The starting design was a 118-residue nanobody (VHH), modelled against a TIGR02588 family protein from Rhizobiaceae. All structures and binding outcomes described here came from computation, and none from experiment.

Target sequence: MASSRRKIVRRHPHWIEWTTGLLSTALVATMTGMILYHGFTAKDAAPELAVTVTAQRPTAQGFEVSFIVSNTGKKTAAGVPVTGRLLNDGQQPVETREVTIDYVPAQSQVEGALLFSADPGASRLDVRASGYSDP

Starting nanobody: QVKLEESGGGLVQAGGSLRLSCAASGRIDSNYDIGWFRQTPGKERELVAAINLGNGFPHYADSVKGRFTISRDNAKSTVYLQMNSLKPEDTAVYYCAAAEEGTAYQYWGPGTQVTVSS

Folding the sequences together gives this model.
Amino acid sequence: MASSRRKIVRRHPHWIEWTTGLLSTALVATMTGMILYHGFTAKDAAPELAVTVTAQRPTAQGFEVSFIVSNTGKKTAAGVPVTGRLLNDGQQPVETREVTIDYVPAQSQVEGALLFSADPGASRLDVRASGYSDP
Amino acid sequence: QVKLEESGGGLVQAGGSLRLSCAASGRIDSNYDIGWFRQTPGKERELVAAINLGNGFPHYADSVKGRFTISRDNAKSTVYLQMNSLKPEDTAVYYCAAAEEGTAYQYWGPGTQVTVSS
């Protein structure tokens, strides 16, 4: 007499414990992986600043150099010092000016200006953003 | 060592479109900005649009935002200015210029006339 009629022993099967363990492990591994991924890519989220000189014009008190600081990165830059130098033929600075831009938002641009005493057209002009702080 | 040559200027009716091209040759690389300037008689040359050749990030003057589009084709060493919805006030000589990032524009093309009739 074959007995294919089997009682189903449904004492909370191991597979529930295994699936719970696998799901928990996968969640932890995913969260750990996401944290590591963000940790390794945090540098890529930093501000990326570039300076474009837009105009140079005389004023009553000197020469105004207009510029734009663009931020191509994904984080806002704060406290950005923009330093302009007039360099002589020996590449030595004869005049240095600085302004600080309060904020350059991510993927945006901010205008600014520097006022020089000497004519920037008679010298070599170099305008750089030299740092930032996190907001 | 950088040579720039503009093309695409001409006469167009108000509301029309033109595309300017700036062909760059010589020692130009991804650390350069290319800009389009314009000048009307009796006024100073003004920046209209600029693009960084390395990252392609554009900049526009407020007077042209939403109407003009600057773009680059690094394979052809060419920068384009698409000018749409042209106004008579856009009439000027348009110049292409190049600068190393953070420096004054040192290299200039000869200019191309754009005339927008009303």

Numbering runs sequentially along each chain rather than by an antibody scheme. The nanobody sat mainly on the target's strands. In CDR3, Gly102 formed backbone-to-backbone hydrogen bonds with target Val51 and Val127, while Glu101 rested on Ala50. In CDR2, Asn55 met target Thr72, Phe57 covered the patch around Ser70, and His59 reached Ile68 and Gln109. Asp33 in CDR1 hydrogen-bonded to target Thr52, and framework Leu47 lay against Thr54.

## Mutant 1: T103D

Thr103 in CDR3 only grazed target Val53 and Leu125. With aspartate there, the nanobody was less likely to bind, by the model, and had no reliable placement. A charge may have been costly beside those hydrophobic side chains.

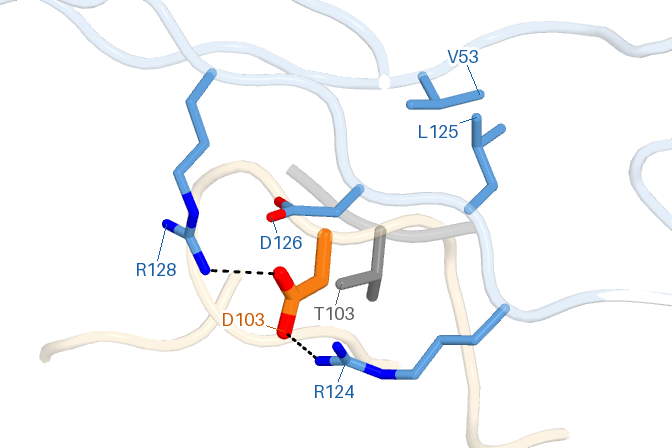
T103D near target Val53, Leu125 and Asp126, with the old side chain gray, the new one orange and target residues blue. Throughout, dashed lines are the polar contacts of just the one model drawn; the text follows the consensus of the predictions, so the two can differ.

## Mutant 2: D33S and Y105D

These substitutions replaced Asp33, the hydrogen-bond partner of target Thr52, and CDR3's Tyr105, which brushed Thr52 and Val53. The model rated the pair less likely to bind. No dependable pose emerged, and either change could have been responsible.

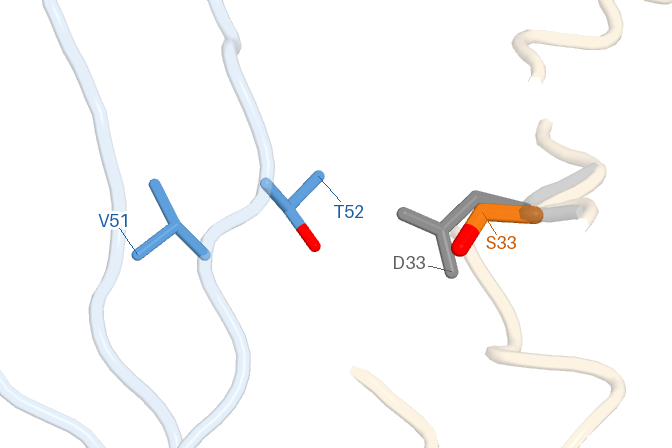
D33S beside target Val51 and Thr52, overlaid on the earlier design's pose.

## Mutant 3: D33A and E101D

Alanine removed Asp33's hydrogen-bonding group near target Thr52, while aspartate shortened Glu101, which lay on Ala50. Binding became less likely, by the model. With the pose uncertain, the contacts could not separate the two effects.

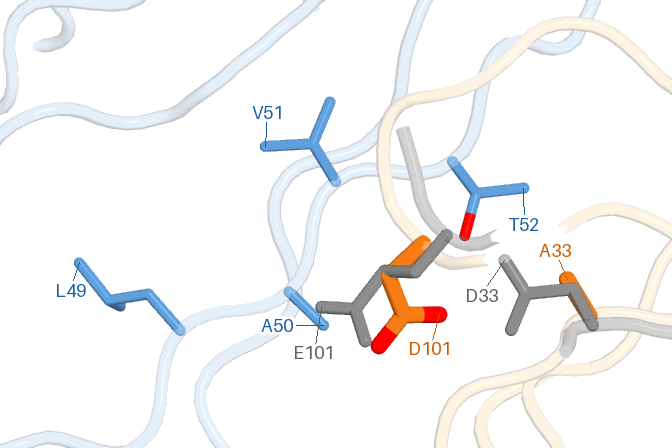
E101D and D33A with target Leu49, Ala50, Val51 and Thr52.

## Mutant 4: E101L

Here Glu101 alone changed, putting leucine at the contact with target Ala50. This mutant was predicted less likely to bind and could not be placed confidently. Leucine and aspartate both branch earlier than glutamate, so reach or flexibility may have mattered.

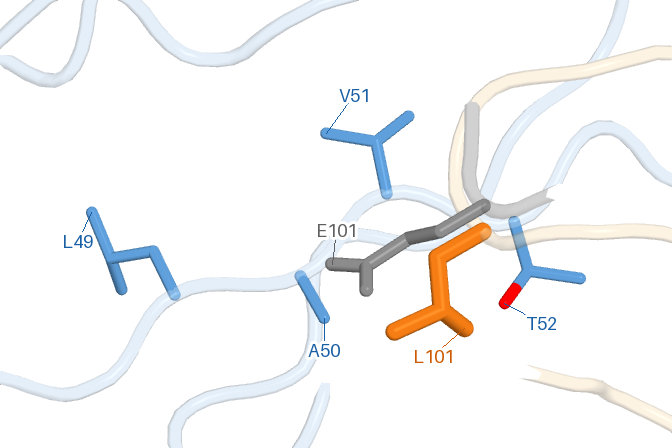
E101L near target Leu49, Ala50 and Thr52.

## Mutant 5: F57D

Phe57 spread across target Ser70, Thr72, Gln107 and Ser108. Swapping it for aspartate lowered the modelled likelihood of binding and left no trustworthy pose. Although this patch was polar, a short, charged side chain probably could not replace the ring's broad packing surface.

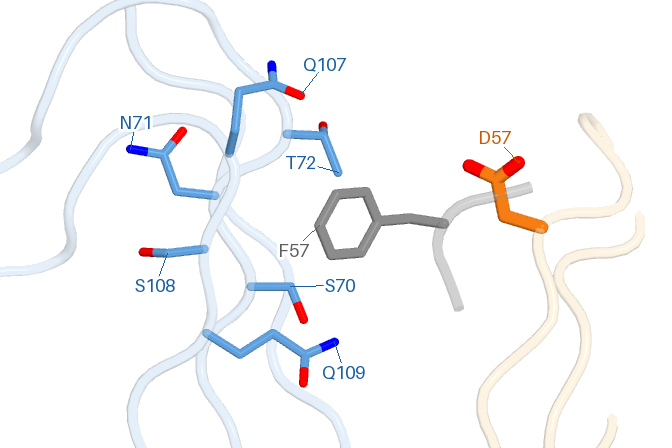
F57D facing target Ser70, Thr72, Gln107 and Ser108.

## Mutant 6: H59V and G102R

His59 packed against target Ile68 and Gln109 and hydrogen-bonded to the latter, while Gly102 paired with the backbone of Val51 and Val127. The double mutant was less likely to bind, by the model, with no clear pose. Valine lacks histidine's polar atoms, and arginine might have crowded the backbone pairing, but neither was tested alone.

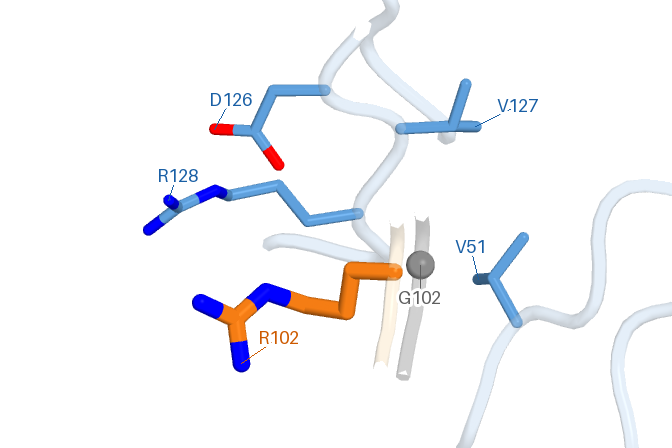
G102R near target Val51, Asp126, Val127 and Arg128.

## Mutant 7: F57L

Leucine offered a smaller hydrophobic replacement for Phe57 on the target's Ser70, Thr72, Gln107 and Ser108. The model judged binding less likely and did not settle on a pose. Hydrophobicity alone was apparently insufficient, perhaps because leucine could not span the patch.

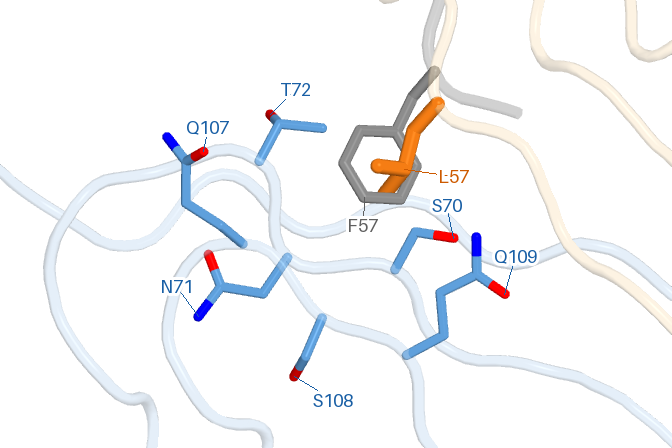
F57L facing target Ser70, Thr72, Gln107 and Ser108.

## Mutant 8: D33R

Arginine reversed the charge of Asp33, which hydrogen-bonded to target Thr52. By the model, the result was less likely to bind, so the starting sequence remained the working design. No firm placement was found, but the long, positive side chain may have fitted poorly against the strand.

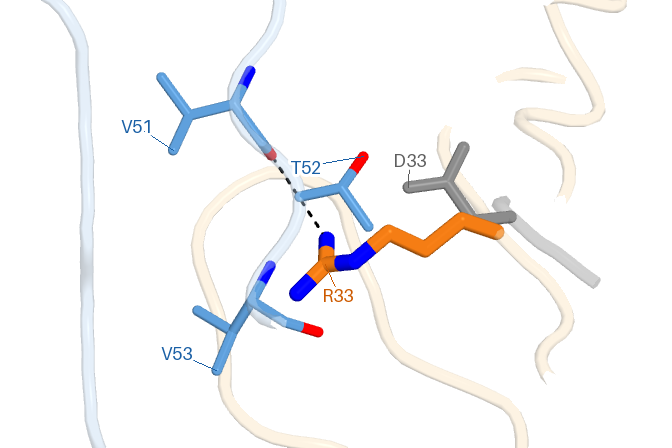
D33R beside target Val51, Thr52 and Val53.

## Mutant 9: Y105F

This substitution removed the hydroxyl from Tyr105, which lightly touched target Thr52 and Val53. The mutant was more likely to bind, by the model, and became the working design. Phe105 packed against Thr52, suggesting that the ring settled more easily without a polar tip to accommodate.

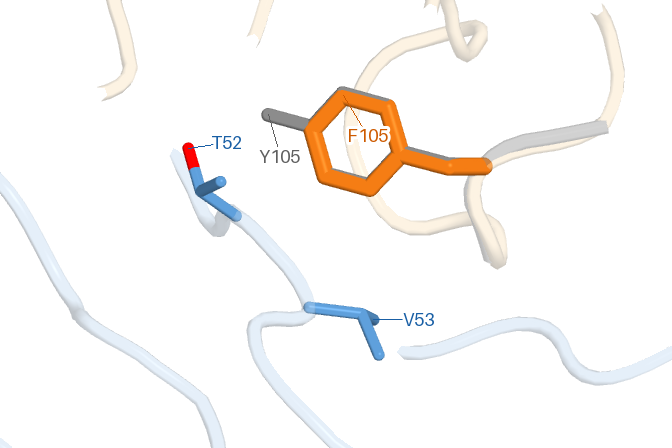
Y105F beside target Thr52 and Val53.

## Mutant 10: F57M

In the working design, Phe57 touched target Gln109 as well as Ser70, Thr72, Gln107 and Ser108. Methionine left the nanobody about as likely to bind, by the model, and was not adopted. Met57 kept these contacts except Ser108. Its long, flexible chain plausibly covered ground that leucine could not.

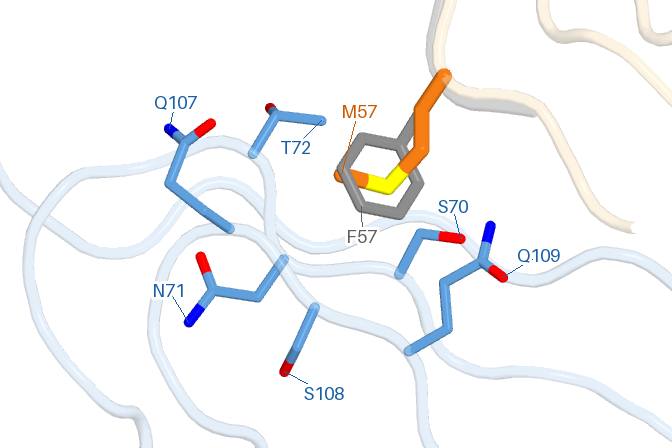
F57M facing target Ser70, Thr72, Gln107, Ser108 and Gln109.

## Mutant 11: F57D and F105V

Both rings were replaced: Phe57 on the target's Ser70 patch and Phe105 on Thr52. The model found this mutant far less likely to bind and gave no credible pose. F57D had already been unfavorable alone, so valine's share was unclear.

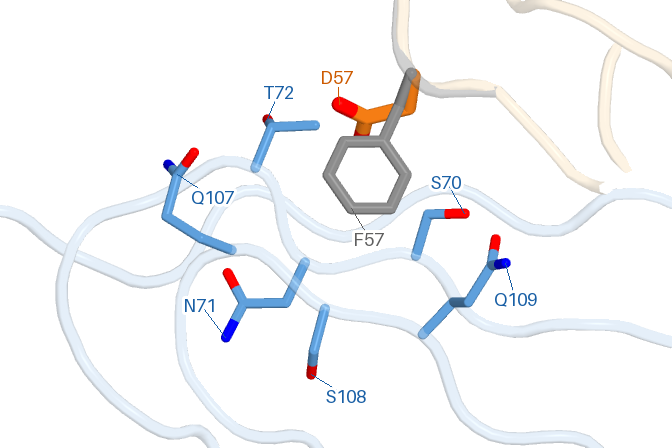
F57D near target Ser70, Thr72 and Gln107, overlaid on the earlier design's pose.

## Mutant 12: H59Q and A104R

Glutamine replaced His59 at target Ile68 and Gln109, and arginine replaced CDR3's Ala104, which skimmed Val53, Gln56 and Leu125. Predicted binding became far less likely, and the placement was unreliable. Glutamine can hydrogen-bond but lacks histidine's flat ring, while arginine brought charge to a partly hydrophobic spot. Either could have accounted for the drop.

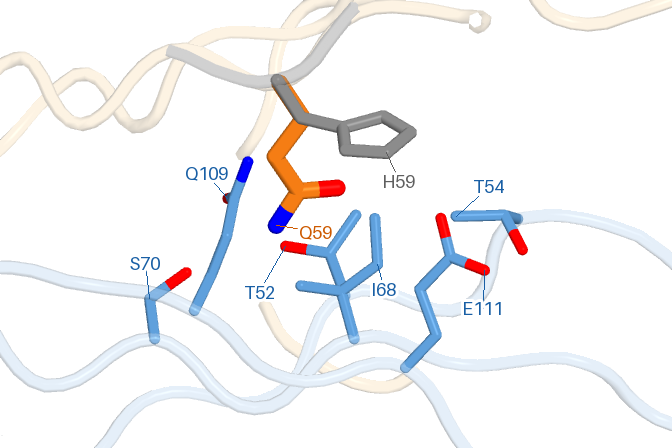
H59Q near target Ile68, Ser70 and Gln109, overlaid on the earlier design's pose.

## Mutant 13: F105R

Arginine took the place of Phe105, which packed on target Thr52. That alone made the nanobody far less likely to bind, by the model, with no convincing pose. Together with the tyrosine comparison, this suggested a preference for a nonpolar side chain here.

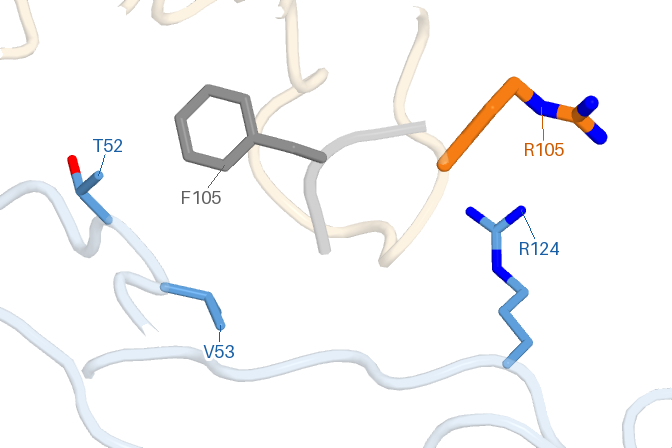
F105R near target Thr52, Val53 and Arg124, overlaid on the earlier design's pose.

## Mutant 14: D33I and F57M

Asp33 now both packed against and hydrogen-bonded to target Thr52, and Phe57 still covered the Ser70 patch. With isoleucine and methionine in their places, the model rated binding more likely, and both entered the working design.

Met57 lay on target Ser70, Thr72, Gln107 and Ser108, without the ring's Gln109 contact. Ile33 made only slight contact with Thr52. Since F57M alone had been neutral, the gain pointed to D33I, at least alongside methionine. The contacts did not explain it, though shedding a partly buried charge may have helped.

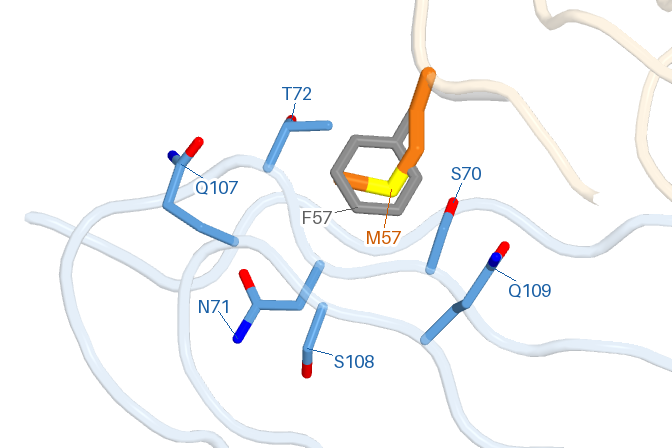
F57M facing target Ser70, Thr72, Gln107 and Ser108.

## Mutant 15: A104L

Ala104 made glancing contact with target Gln56 and Leu125. Leucine there was more likely to bind, by the model, and was carried forward. Leu104 packed against both residues and reached Pro120 in a target helix, probably filling a partly hydrophobic space that alanine had left open.

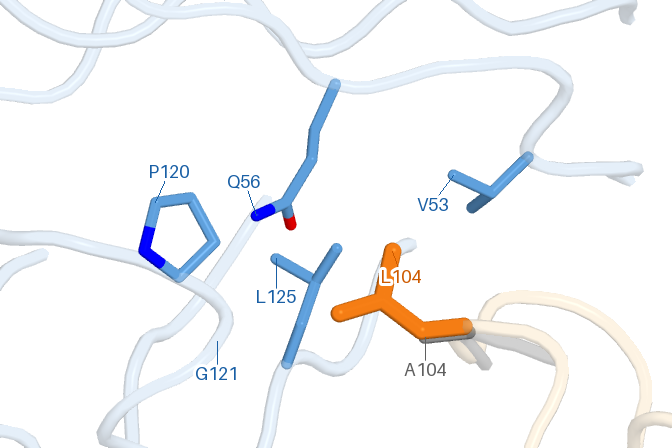
A104L among target Val53, Gln56, Pro120 and Leu125.

## Mutant 16: M57Y and L104A

Tyrosine replaced Met57 on target Ser70, Thr72, Gln107 and Ser108, while Leu104, on Gln56, Pro120 and Leu125, reverted to alanine. The combination was far less likely to bind, by the model, and was dropped.

Tyr57 kept methionine's contacts, added Gln109 and hydrogen-bonded to the backbone of Gln107. However, Ala104 lost Pro120 and only brushed its other neighbours, and the nanobody's Ile33 lost the packing it had by then made on target Thr52. Undoing A104L probably contributed, but tyrosine's own effect was not isolated.

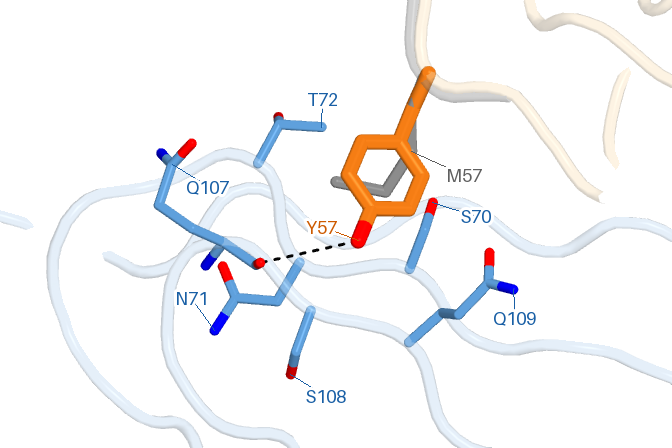
M57Y facing target Ser70, Thr72, Gln107, Ser108 and Gln109.

## The final design

The best design was mutant 15, carrying D33I, F57M, A104L and Y105F. By the model, it was far more likely to bind than the start, with moderate confidence in the predicted interface.

Final nanobody: QVKLEESGGGLVQAGGSLRLSCAASGRIDSNYIIGWFRQTPGKERELVAAINLGNGMPHYADSVKGRFTISRDNAKSTVYLQMNSLKPEDTAVYYCAAAEEGTLFQYWGPGTQVTVSS

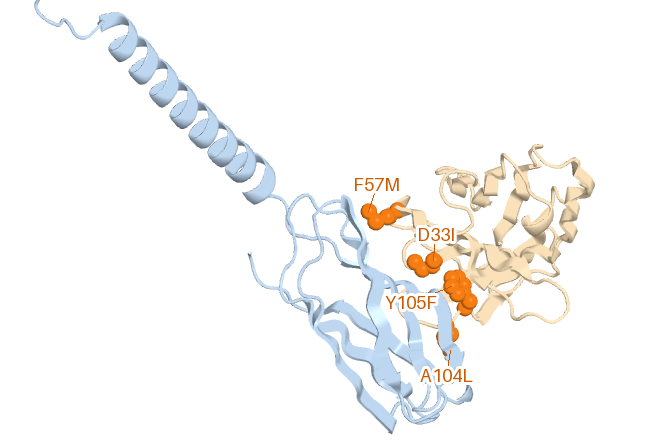
The whole final complex, with the target pale blue, the nanobody pale orange and side chains that differ from the start as orange spheres.

## What this target wants

The predictions favored nonpolar packing around a backbone pairing between the binder's Gly102 and target Val51 and Val127. On the binder, that meant leucine at 104 against target Gln56, Pro120 and Leu125, with phenylalanine at 105 and isoleucine at 33 near Thr52. Position 57 needed enough reach to cover the Ser70 patch, which phenylalanine and methionine both appeared to supply. His59, hydrogen-bonded to target Gln109, stayed throughout, as did Leu47 on Thr54 and Asn55 on Thr72, though none was varied alone.

The model disfavored aspartate at binder positions 57 and 103, arginine at 33 and 105, and leucine at 57 and 101. Extra hydrogen bonds were no guarantee of progress: the predicted gains came with less polar or better-filling side chains.